# Mutating a minibinder against a bacterial nucleotidyltransferase domain protein

The target was a bacterial protein containing a polymerase beta nucleotidyltransferase domain.

Target sequence: MTEEVLESIAQRIARAFQPEKVILFGSYASGMPTPDSDVDILVIMETALRPPERDLIVSDLFRPRPCPMDILVYTPQEVQEQLRKRDPFIAEVLRTGRVLYAQK

Its site spanned a helical patch (P51, P52, R54, D55 and L56, beside loop residue R50), strands carrying D40 and D70 through Y74, loop residue F25, and further helical positions E78, Q82 and F89.

The binder had 70 residues and met this surface with its second and third helices.

Starting binder: MPLSPKEKQEVTELVEKLLRKEGIPIDEDIVEDVIFYIERRSARKLYGYMKMMGFTDEDVLEVMEKFLNN

All structures and binding changes here came from computational modelling, and none was measured. Each mutant was built on the current lead, initially the starting binder, and compared with it.

## R40→L and Y49→W

After R40→L and Y49→W, predicted binding was better than that of the starting binder. On helix 3, Y49 had rested against target P51, whereas W49 also reached R54, Y74 and E78. On helix 2, R40 had only grazed target L56 and S59, and L40 made no lasting contact. Elsewhere, binder E32 gained a salt bridge to target R50, Y37 met target P51, and R44 met target F25.

The broad indole bridging two parts of the site was a plausible cause, though neither mutation was tested alone. Both were carried forward.

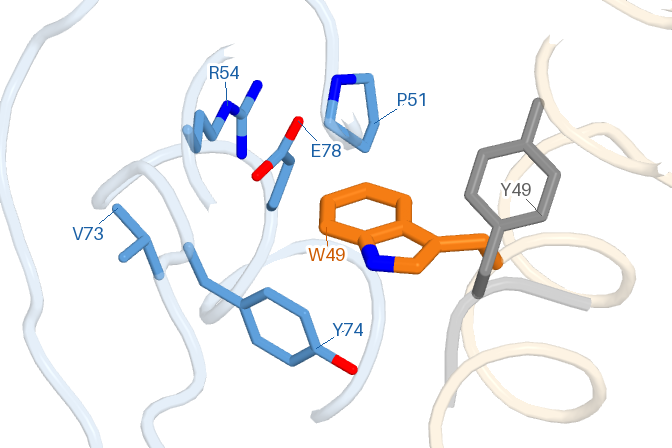
Binder Y49→W beside target P51, R54, V73, Y74 and E78, with the old side chain gray, the new one orange and target residues blue. Throughout, dashed lines are the polar contacts of just the one model drawn; the discussion ignores those that don't recur across predictions.

## K45→Y

The binder was changed by K45→Y, and a large impairment of predicted binding followed. From helix 3, the lysine had formed salt bridges with target D55 and D70, hydrogen-bonded to the I71 backbone and lain against L72. The mutant could not be placed reliably, probably because a neutral ring could not replace an amine held between two carboxylates. K45 stayed.

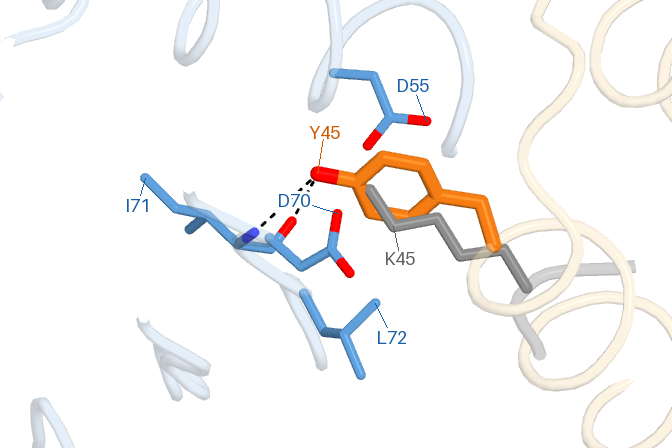
Binder K45→Y with target D55, D70, I71 and L72.

## D29→K, A43→P and G48→V

With D29→K, A43→P and G48→V introduced, binding was predicted to improve. On helix 3, G48 had hardly reached target Y74, while V48 nestled against both Y74 and F89. Position 43 had no steady contact before or after. On helix 2, K29 still touched target R50 but lacked the aspartate's salt bridge, and binder E32 lost its bridge to R50 too.

A hydrophobic side chain filling the gap beside two aromatic rings may have outweighed those losses, but the contributions were not separated. This triple mutant became the current lead.

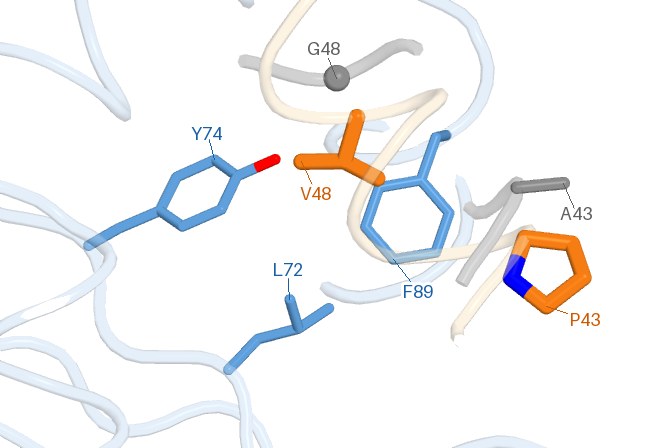
Binder G48→V and A43→P with target L72, Y74 and F89.

## Y37→K and V48→A

Modelled binding after Y37→K and V48→A was far worse than that of the current lead. Y37, on helix 2, had covered target P51, P52 and D55, hydrogen-bonding to D55 and the P51 backbone. V48 had met target Y74 and F89.

No dependable binding mode emerged. Since earlier designs had docked with glycine at 48, losing the ring at 37 was the likelier culprit, though that remained an inference. Neither mutation was kept.

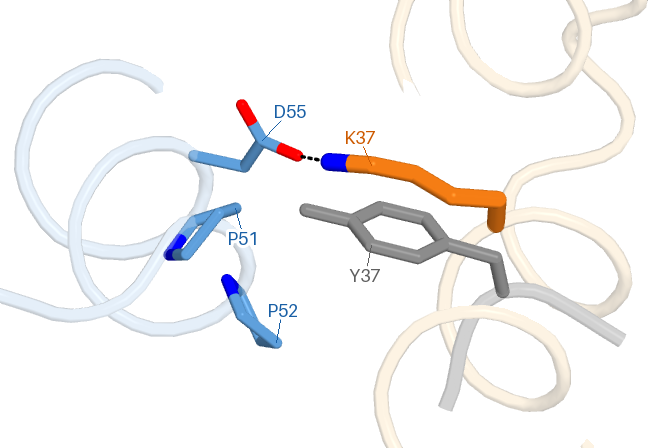
Binder Y37→K with target P51, P52 and D55.

## E32→Q, D33→N and R44→L

Introducing E32→Q, D33→N and R44→L brought a severe loss of predicted binding. On helix 2, E32 had only brushed target R50, while D33 had paired with its charge and touched P52. On helix 3, R44 had bridged target D40 and D70 and leaned on F25.

The mutant's position on the target was uncertain. Salt bridges had been removed in two separate places, so no single mutation could be blamed, and all three were dropped.

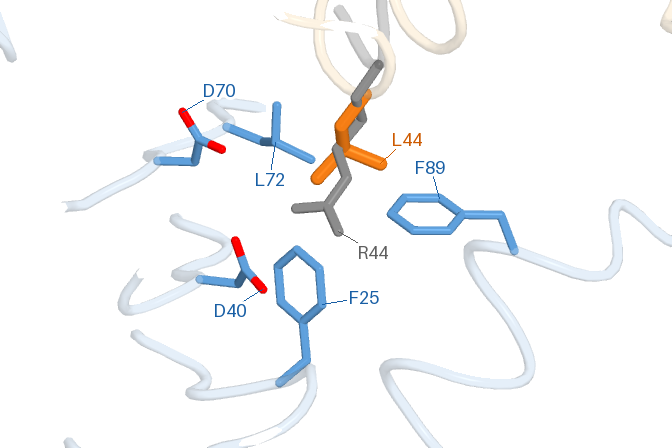
Binder R44→L with target F25, D40, D70, L72 and F89.

## R44→M and M52→N

With R44→M and M52→N, binding was expected to weaken greatly, and the model offered no convincing complex. Methionine kept some of the arginine's reach but had no charge for target D40 and D70. Further along helix 3, asparagine shortened the side chain that had lain across target Y74, E78 and Q82. Either loss might have sufficed, and the current lead stood.

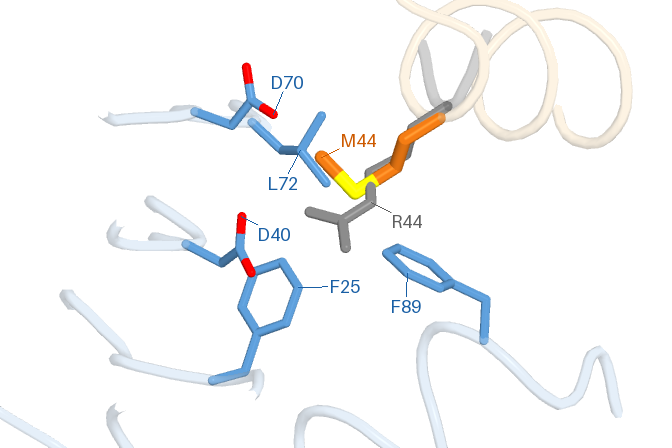
Binder R44→M with target F25, D40, D70, L72 and F89.

## V48→M

Predicted binding after V48→M was worse than that of the current lead. Methionine retained the valine's contacts with target Y74 and F89 and added L72, so the contacts alone did not explain the decline. The longer, more flexible chain may have fitted less comfortably than compact valine, which was retained.

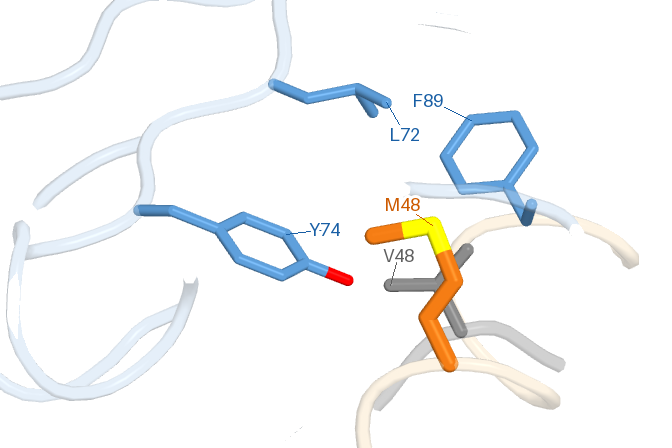
Binder V48→M with target L72, Y74 and F89.

## R44→H

The single mutation R44→H led to a large impairment of computed binding, with no trustworthy docked arrangement. Histidine is shorter than arginine and mostly uncharged at neutral pH, so it presumably could not engage target D40 and D70 together. R44 remained.

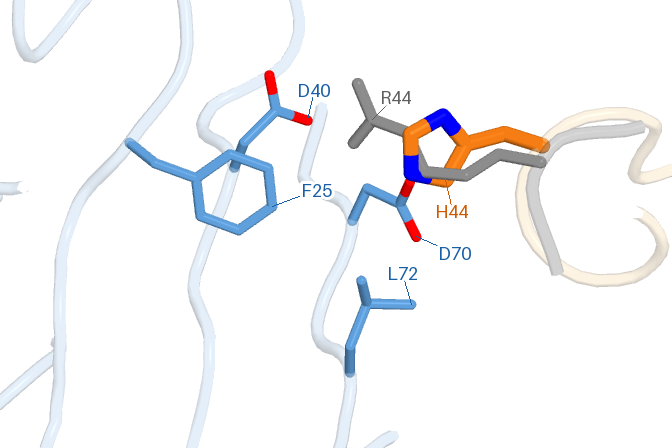
Binder R44→H with target F25, D40, D70 and L72.

## M52→N

When M52→N was introduced alone, binding was predicted to weaken sharply, and the binder found no reliable placement. A short polar amide was probably a poor substitute for methionine's nonpolar surface against target Y74, E78 and Q82. This mutation was enough to account for the earlier double mutant's result, which therefore said little about R44→M. M52 was kept.

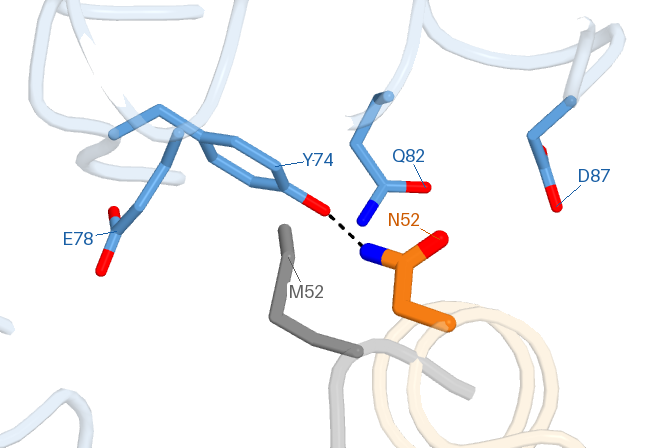
Binder M52→N with target Y74, E78, Q82 and D87.

## R44→K

After R44→K, modelled binding was worse than that of the current lead. Lysine preserved the salt bridges to target D40 and D70 but lost the contact with F25. Set beside histidine, this suggested that a long cation kept the complex together, while arginine's flat guanidinium added useful packing against the aromatic ring. Arginine stayed.

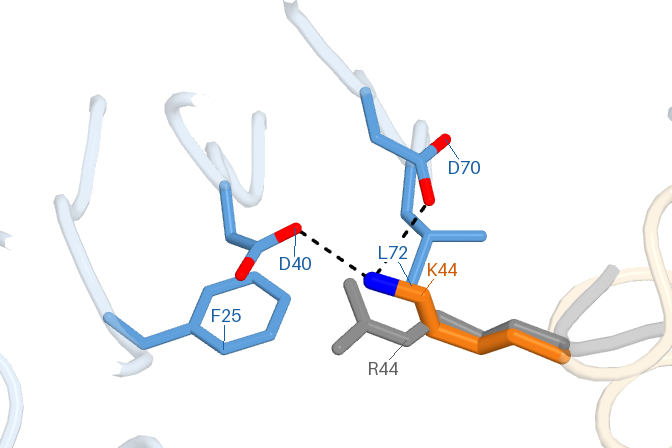
Binder R44→K with target F25, D40, D70 and L72.

## E32→S, D33→M and F36→L

Helix 2 was changed by E32→S, D33→M and F36→L, and predicted binding fell steeply. E32 had been peripheral, but D33 had supplied the salt bridge to target R50, and F36 had covered target P52, D55 and L56. The complex could not be modelled with confidence. Losing the charge, the ring or both could have been responsible, and none of the mutations was adopted.

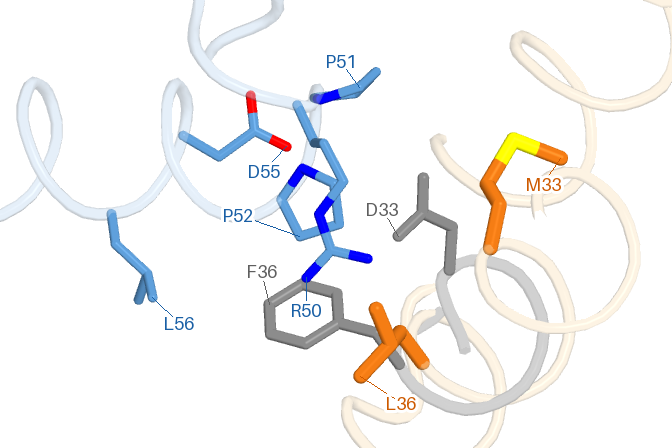
Binder F36→L and D33→M with target R50, P51, P52, D55 and L56.

## T12→V

With T12→V, binding was expected to stay about the same. This position lay on helix 1, and neither side chain made steady contact with the target, so exchanging a hydroxyl for a methyl presumably left the interface undisturbed. The current lead kept its threonine.

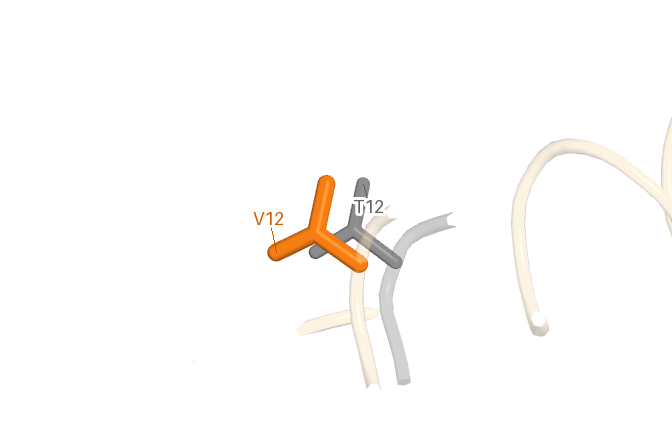
Binder T12→V, with no target residue close enough to be drawn.

## D33→E and M52→F

Computed binding after D33→E and M52→F was worse than that of the current lead. E33 still paired with target R50 and touched P52, and F52 met the same target residues as methionine: Y74, E78 and Q82. Unchanged partners left the decline unexplained, although either larger side chain might have fitted less well. Both mutations were discarded.

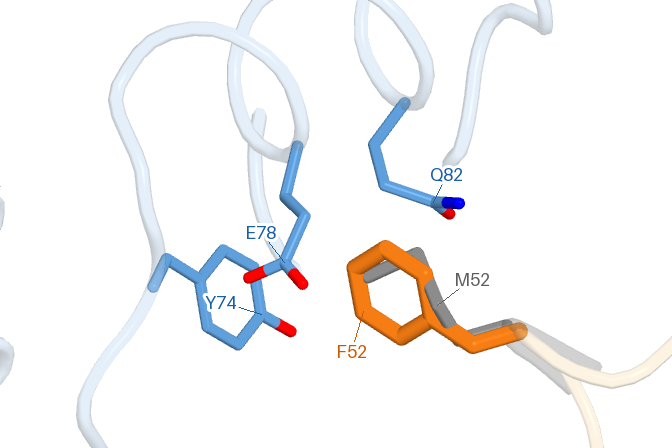
Binder M52→F with target Y74, E78 and Q82.

## Y37→W

The binder was changed by Y37→W, and predicted binding was enhanced. Tryptophan covered target P51, P52 and D55 as tyrosine had, but gave up the hydrogen bonds to D55 and the P51 backbone. Binder V48 also lost contact with target Y74.

The gain therefore came without new partners. Proline rings stack well on aromatic faces, and the wider indole may have suited this pair of prolines better. The mutant became the current lead.

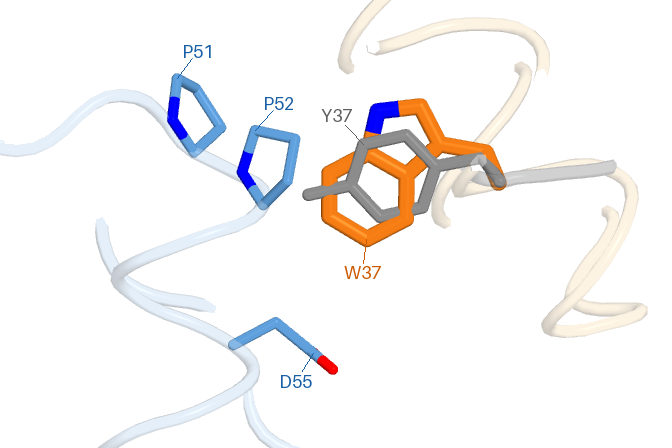
Binder Y37→W with target P51, P52 and D55.

## K45→A

With K45→A introduced, binding was predicted to weaken drastically, and no credible complex remained. Alanine could not reach the lysine's partners, target D55, D70, I71 and L72. Since a small replacement fared as poorly as bulky tyrosine, the missing amine was a better explanation than crowding. K45 was retained.

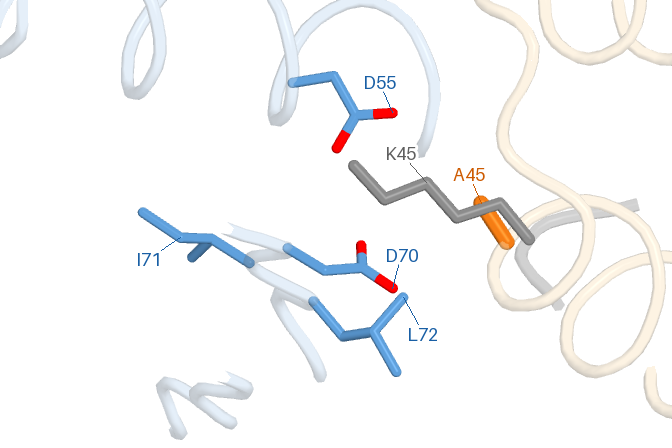
Binder K45→A with target D55, D70, I71 and L72.

## K29→D and W37→Y

After the reversions K29→D and W37→Y, predicted binding was worse than that of the current lead. Binder D29 and E32 regained salt bridges to target R50, and Y37 recovered its hydrogen bonds to target D55 and the P51 backbone, while binder W49 lost contact with target V73.

The restored polar contacts did not compensate. This agreed with the earlier preference for tryptophan at 37, but left the effect of position 29 unresolved. Neither reversion was kept.

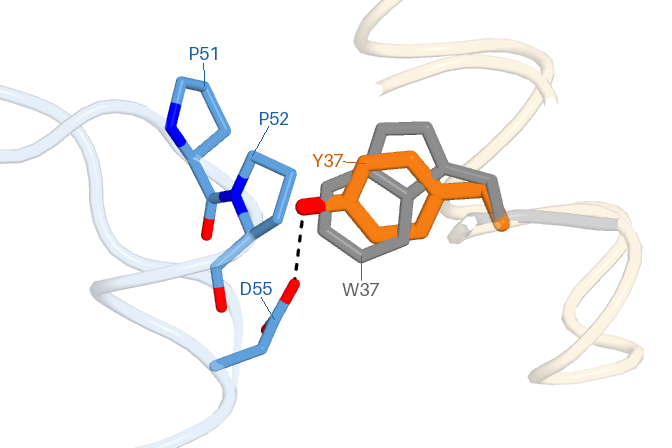
Binder W37→Y with target P51, P52 and D55.

## The final design

The best design overall was the Y37→W mutant, which carried D29→K, Y37→W, R40→L, A43→P, G48→V and Y49→W. Its interface was modelled with confidence, and its predicted binding was far better than the starting binder's.

Final binder: MPLSPKEKQEVTELVEKLLRKEGIPIDEKIVEDVIFWIELRSPRKLYVWMKMMGFTDEDVLEVMEKFLNN

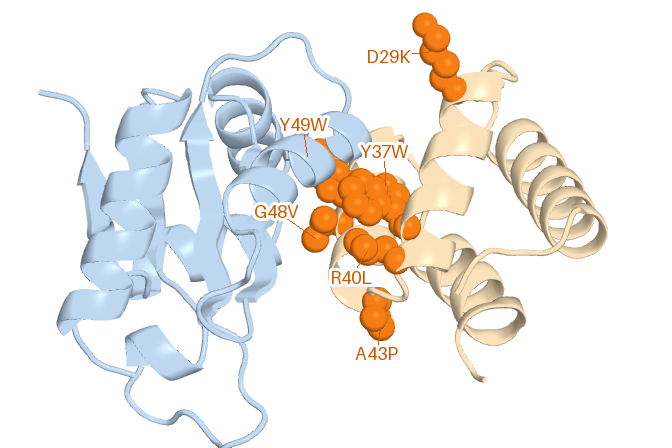
The whole final complex, with the target pale blue, the binder pale orange and side chains that differ from the start as orange spheres.

## What this target wants from a binder

The predictions favored two long cations on helix 3: arginine at binder position 44, bridging target D40 and D70 beside F25 and F89, and lysine at 45, linking target D55, D70 and the I71 backbone. Every replacement tried at either position gave a poorer design.

Around these, they favored well-fitted nonpolar surface: tryptophan at 37 over target P51 and P52, and methionine at 52 against target Y74, E78 and Q82. At 48, beside target F89, valine was preferred to methionine. Tryptophan at 49, spanning target P51 and Y74, phenylalanine at 36, over target P52 and L56, and aspartate at 33, paired with target R50, also belonged to the favored interface, although none was tested in isolation.

The predictions argued against neutralizing 44 or 45, placing a short polar residue at 52, or stripping the aromatic rings from helix 2. Extra contacts were no guarantee of improvement, and additional salt bridges to target R50 appeared dispensable.